A binder for this bacterial glutaredoxin domain-containing protein must grip a site built largely from loops and flanked by helices. Exposed backbone groups and polar side chains lie beside nonpolar ones, so the chemical problem is to cover the oily parts while replacing the hydrogen bonds that water supplies to the rest.

Target: MPRVTVYTSQSCPHCTTAKNYLLKEGIPFTEKDVTADPSAQRELASLGARGVPTFAIDDEVIVGFDRPRIEALLGARVIECPSCRKRLKVPANKGILKVTCPGCSHVFKVRT

Starting nanobody: AVQLQASGGGFVQPGGSLRLSCAASGFSGPIVTMGWFRQAPGKEREFVSYIDLRTGSTYYEDSVKGRFTISRDNSKNTVYLQMNSLRAEDTATYYCAAITDNEEAGMYLFYWGQGTQVTVSS

A model of the two together, with the target as the first chain:
Amino acid sequence: MPRVTVYTSQSCPHCTTAKNYLLKEGIPFTEKDVTADPSAQRELASLGARGVPTFAIDDEVIVGFDRPRIEALLGARVIECPSCRKRLKVPANKGILKVTCPGCSHVFKVRT
Amino acid sequence: AVQLQASGGGFVQPGGSLRLSCAASGFSGPIVTMGWFRQAPGKEREFVSYIDLRTGSTYYEDSVKGRFTISRDNSKNTVYLQMNSLRAEDTATYYCAAITDNEEAGMYLFYWGQGTQVTVSS
């Protein structure tokens, strides 16, 4: 699971929309409310962001609720082929997928 | 250009009062929140107070409740911070901040201005 932090503020409808999206998709996240938390606001500034919602998804930062970019980042996970240990990207949150390893052609199922 | 002009800082003895003001200009979108942060030497910047300009609701950091009052001028984009019963621990640079709603970008944008110094000393 990618590590997701969402920076938000009080009474922000865009932040509510973002949190509701993550809850619907079953994606765990840490919320940092910058309204009353100066350390959260400093963290936000260090990411180069000047607004909320801002997503930190592993090493990637997305400013604003840019749903296509967020879905692209959350839509991929790295797994290992059980046969050859090659790292593969698979869609996330798609249930059980049948995957063919591009390195060794082993076919296996993975829970996303 | 976007400006947040903070003023009203100065020197005051413990128990005294100051009134800070912040005038906002040059904003292209609606300002939904204005407020104050402060930073003392060697300390992290901390929240002081904000006001939701749509509802009038006010919020305060615990150590200033009952001593500080944030208010607004409805005819202008100006907010005030009335600081009463000042203590040495209130010595800090006070920064005005504003939040706008950018619906096209799906976000609230934050702005802050230059600080104004408040020094509380015997």

Every structure and every verdict on binding here comes from computation, not measurement. Numbering runs sequentially along each chain rather than by an antibody scheme. Each step makes substitutions in the template, the best nanobody so far, so a replaced residue is always the binder's.

We begin in the binding loop CDR2, with leucine in place of Asp52, which has no steady target contact. The substitution is predicted to be harmless but brings no gain, and the template stays. Leucine only grazes the target's Ser11, probably burying too little surface to matter.

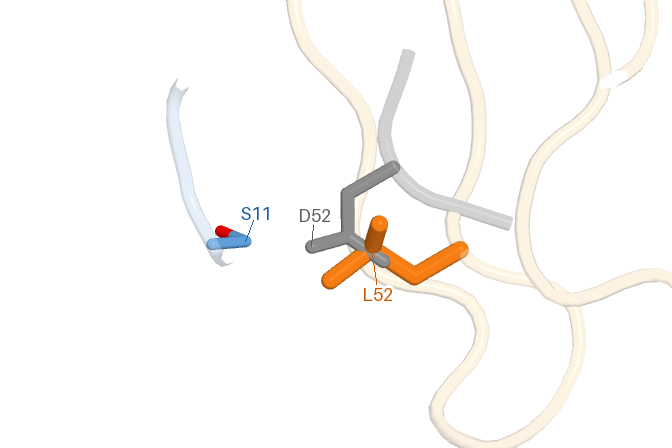
Leucine (orange) in place of Asp52 (gray), with the target's Ser11 (blue). In every panel, a dashed line is a polar contact in that particular model; a bond that most other predictions lack is treated as absent in the text.

Next comes threonine in place of Asp101, a CDR3 residue that hydrogen-bonds to the target's His14. This is predicted to be very harmful. No reliable bound arrangement emerges, but a neutral hydroxyl is plausibly a poorer partner for histidine than a carboxylate.

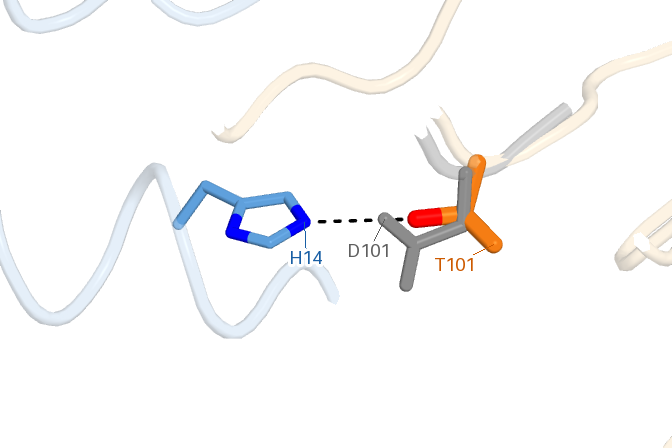
Threonine in place of Asp101, with the target's His14.

The third step puts glutamine in place of Tyr108. This CDR3 tyrosine rests on the target's Cys12, Pro13 and His14, hydrogen-bonds to the backbone of its Ser11, and pairs backbone to backbone with its Val52. The predicted effect is harmful. The complex is too uncertain to describe, though flexible glutamine presumably cannot replace a broad ring.

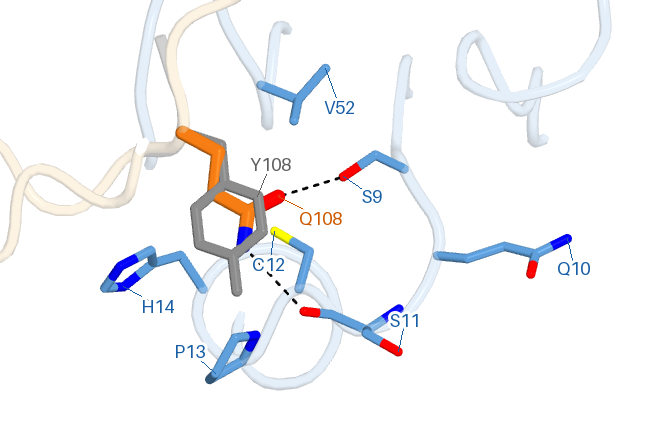
Glutamine in place of Tyr108, with the target's Ser9 through His14 and Val52.

Two CDR3 substitutions follow: histidine in place of Met107, which lies against the target's Gly51, Val63 and Gly64, and glutamine in place of Phe110, which contacts the target's Val34, Arg50, Gly51 and Val52. Together they are predicted to be very harmful, leaving the docking unresolved. Both add polarity at largely nonpolar contacts, but neither can be blamed alone.

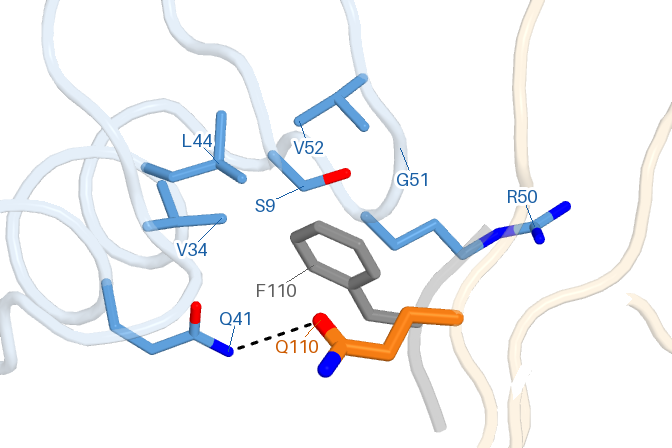
Glutamine in place of Phe110, with target residues including Val34, Leu44 and Val52.

Now take glutamate in place of Asp52, which lacks a steady partner, with leucine in place of Met107, over the target's Gly51, Val63 and Gly64. The pair is predicted to be helpful, and both enter the template. Glu52 hydrogen-bonds to the target's Ser11, while Leu107 keeps methionine's contacts and adds the target's Val52. The backbones of the binder's Ala105 and Phe110 also gain hydrogen bonds to the target's Phe65 and Arg50, respectively. Glutamate's longer reach or leucine's branched shape could be responsible.

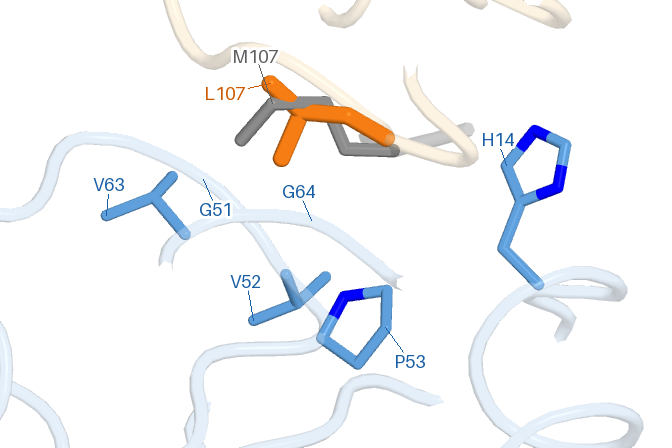
Leucine in place of Met107, with target residues including Gly51, Val52, Val63 and Gly64.

The sixth step combines phenylalanine in place of Gly106 with arginine in place of Phe110, both in CDR3. The glycine shares a backbone hydrogen bond with the target's Phe65, and the Phe110 ring sits against the target's Val34 and Val52. This is predicted to be severely harmful. Without a trustworthy complex, the effects of added bulk and added charge cannot be separated.

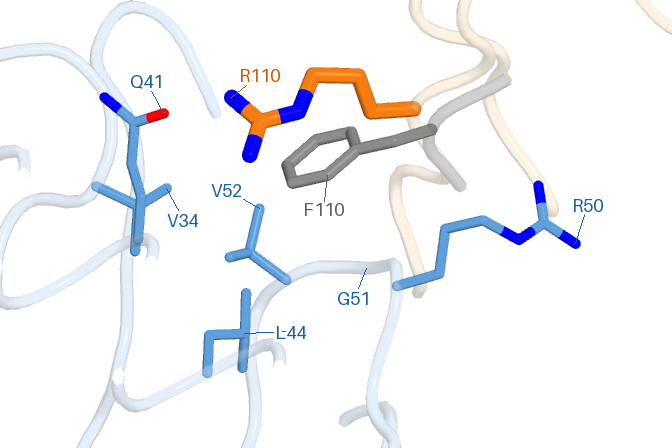
Arginine in place of Phe110, with target residues including Val34, Arg50 and Val52.

Arginine in place of Phe110 is then tried alone, removing the same ring from the same valines. It too is predicted to be very harmful. Arginine keeps the backbone bonds to the target's Arg50 and hydrogen-bonds to its Gln41, but the nonpolar packing disappears. Elsewhere, the binder's Tyr50 gains contact with the target's Thr35, while its Ala105 loses the bond to the target's Phe65. A new polar bond apparently cannot repay the loss of a buried ring.

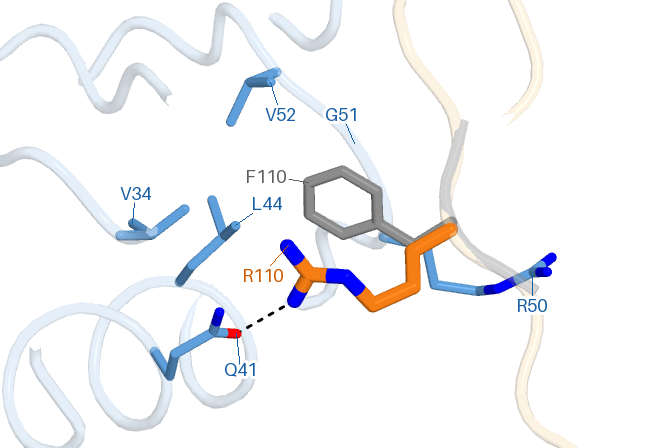
Arginine in place of Phe110, with target residues including Val34, Gln41 and Arg50.

Another CDR3 pair places tyrosine in place of Leu109, which only brushes the target's Arg50 and Gly51, and lysine in place of Phe110, against the target's valines. The prediction is strongly harmful, with no dependable binding geometry. Lysine probably shares arginine's difficulty, although the tyrosine may contribute.

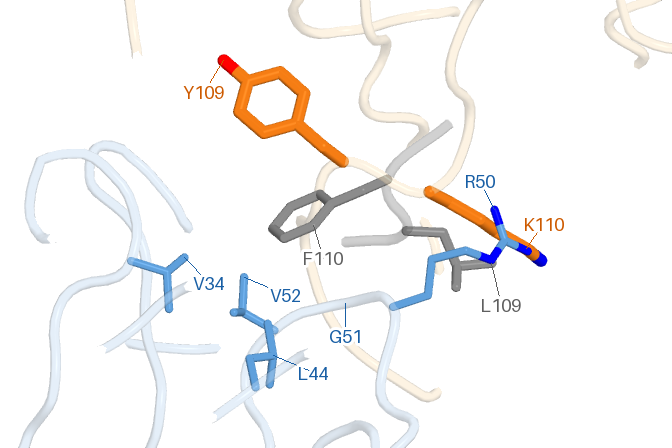
Tyrosine in place of Leu109 and lysine in place of Phe110, overlaid on the template's pose, with target residues including Val34, Arg50 and Gly51.

The ninth step brings tyrosine in place of Asn102, a CDR3 residue lightly touching the target's His14, and arginine in place of Tyr108, which covers the target's Cys12 through His14. These are predicted to be very harmful, and the nanobody's placement becomes uncertain. Losing the ring at 108 is a likely cause, though not isolated here.

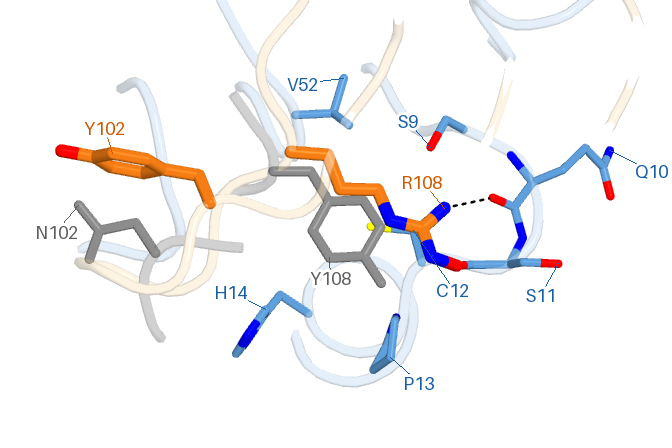
Tyrosine in place of Asn102 and arginine in place of Tyr108, with the target's Ser9 through His14 and Val52.

Consider glycine in place of Asp101 with phenylalanine in place of Gly106, whose respective target partners are His14 and Phe65. The combination is predicted to be highly harmful. New contacts cannot be assigned. Losing the carboxylate might suffice, given the threonine result, so phenylalanine's own effect remains unknown.

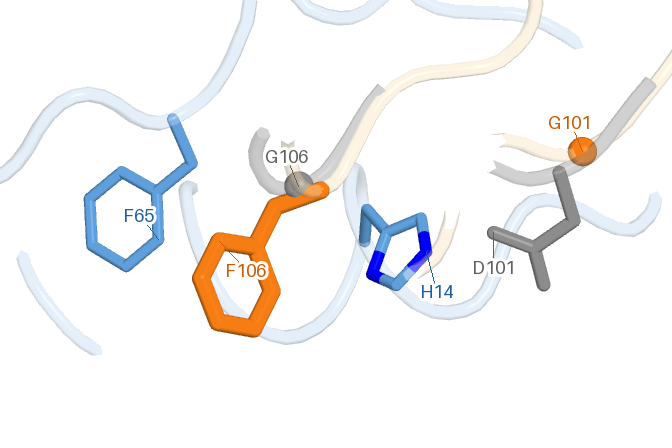
Glycine in place of Asp101 and phenylalanine in place of Gly106, with the target's His14 and Phe65.

Tyrosine in place of Ala105 alters a CDR3 residue that bonds backbone to backbone with the target's Phe65. This is predicted to be harmful. The bond survives and the ring gains no partner, so the contacts do not explain the decline.

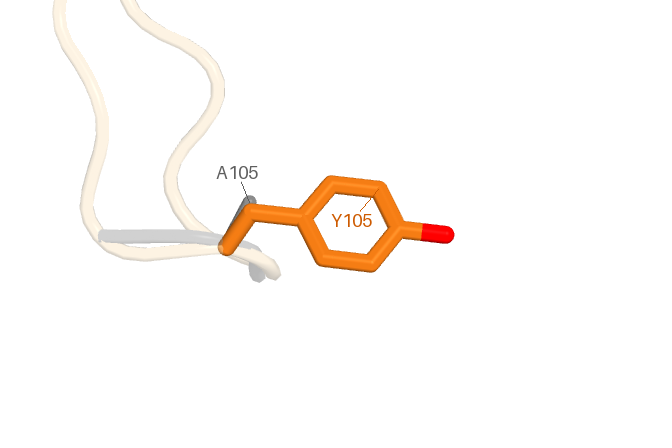
Tyrosine in place of the binder's Ala105.

Next door is isoleucine in place of Gly106, which also holds the target's Phe65 through its backbone. Predicted to be helpful, this substitution joins the template. Isoleucine preserves the bond and settles against the target's His14 and Phe65, probably covering ring surfaces that glycine leaves exposed. The binder's framework also gains contacts, Phe37 with the target's Gln41 and Phe47 with the target's Thr35.

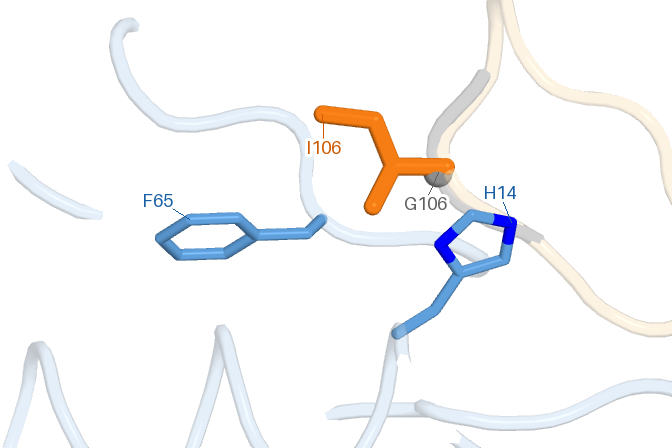
Isoleucine in place of Gly106, with the target's His14 and Phe65.

On this template comes threonine in place of Tyr108, which still covers the target's Cys12, Pro13 and His14 and bonds to the backbone of its Val52. The change is predicted to be very harmful, yielding no credible complex. Threonine is probably too short to span that surface.

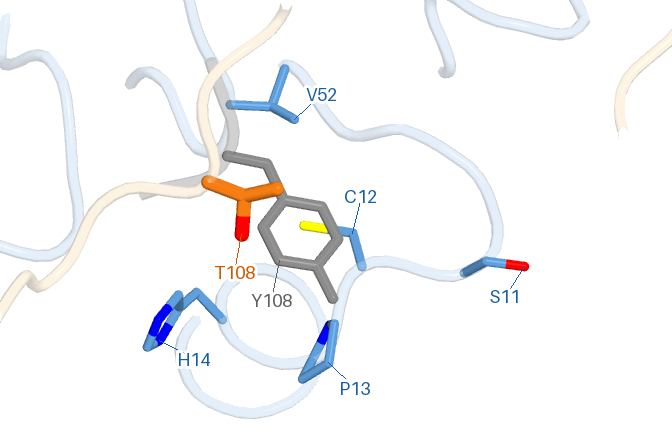
Threonine in place of Tyr108, with the target's Ser11 through His14 and Val52.

Aspartate in place of Asn102 adds a charge where the old amide skims the target's His14. It is predicted to be harmless, without benefit, and is not kept. The contact stays marginal, perhaps too slight for charge to count.

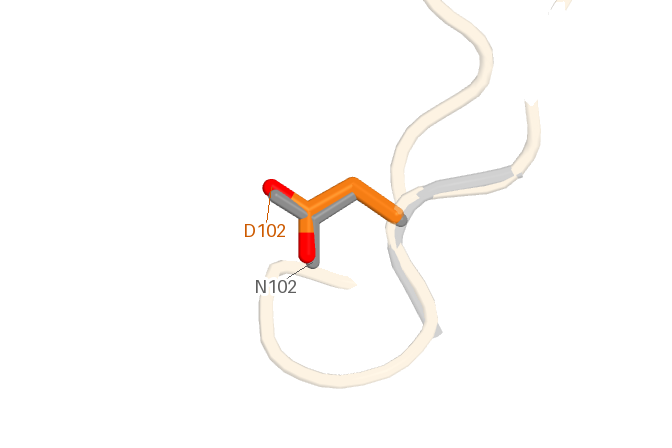
Aspartate in place of the binder's Asn102.

With alanine in place of Tyr108, a methyl group replaces the side chain lying on the target's Cys12 through His14. The predicted result is severely harmful, with no settled orientation. Alanine could still make the backbone bond, suggesting that this bond alone is insufficient.

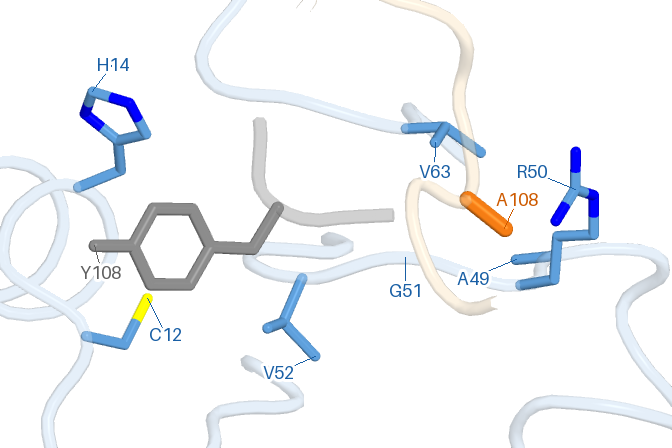
Alanine in place of Tyr108, overlaid on the template's pose, with target residues including Cys12, His14 and Val52.

Asparagine in place of Tyr108 offers the same target patch a small amide. This is predicted to be very harmful, and the interface is unresolved. As with glutamine, hydrogen-bonding capacity seems no substitute for ring area.

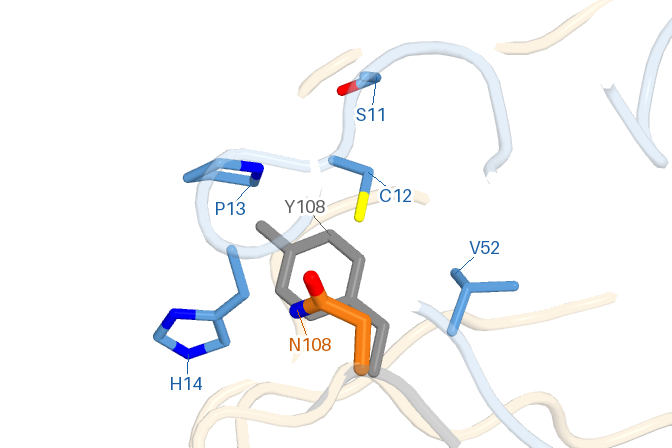
Asparagine in place of Tyr108, with the target's Ser11 through His14 and Val52.

Proline in place of Tyr108 changes both the side chain on that patch and the backbone facing the target's Val52. The prediction is again strongly harmful, without a reliable structure. Besides removing the aromatic ring, proline lacks an amide hydrogen and may disrupt backbone pairing.

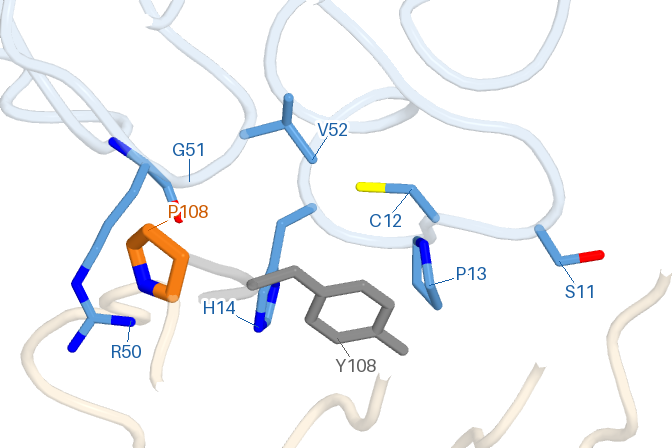
Proline in place of Tyr108, overlaid on the template's pose, with target residues including Cys12, Pro13, His14 and Val52.

Back in CDR2, serine in place of Tyr59 shortens a side chain that leans on and hydrogen-bonds to the target's Ser11. This is predicted to be helpful and is retained. Serine hydrogen-bonds to the target's Gln10 instead, so a compact polar group may fit this loop more comfortably.

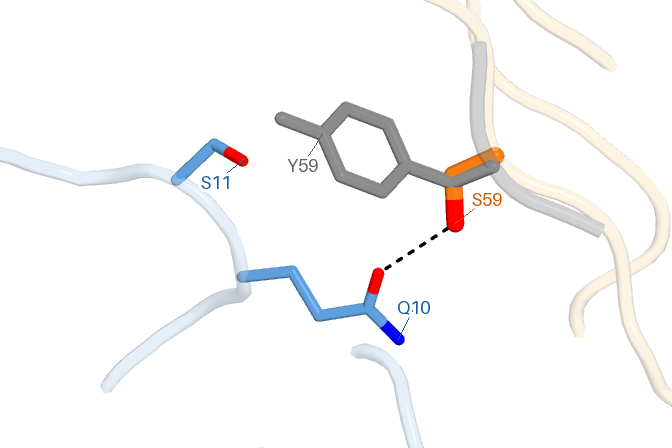
Serine in place of Tyr59, with the target's Gln10 and Ser11.

The best design overall carries Glu52, Ser59, Ile106 and Leu107. Its interface is modelled with confidence, and its predicted binding is far better than the starting nanobody's.

Final nanobody: AVQLQASGGGFVQPGGSLRLSCAASGFSGPIVTMGWFRQAPGKEREFVSYIELRTGSTSYEDSVKGRFTISRDNSKNTVYLQMNSLRAEDTATYYCAAITDNEEAILYLFYWGQGTQVTVSS

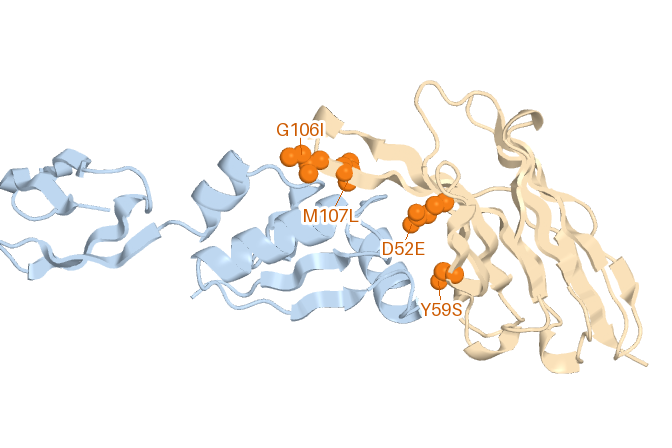
The final complex, with the target pale blue, the binder pale orange and the substituted side chains as orange spheres.

For this target, the predictions favor a CDR3 that pairs its backbone with the target's Arg50, Val52 and Phe65 while presenting three anchors. These are Asp101, a carboxylate for the target's His14; Tyr108, a broad ring over the target's Cys12 through His14; and Phe110, a nonpolar ring that finishes among the target's Val34, Leu44, Gly51 and Val52.

Around the anchors, they favor branched, nonpolar isoleucine at binder position 106 and small, polar serine at 59. Leu107 and Glu52 are supported only as a pair, although only the leucine remains among the final contacts. The predictions argue against small or polar replacements for the ring at 108, positive charge at 110, loss of the carboxylate at 101, and tyrosine at 105.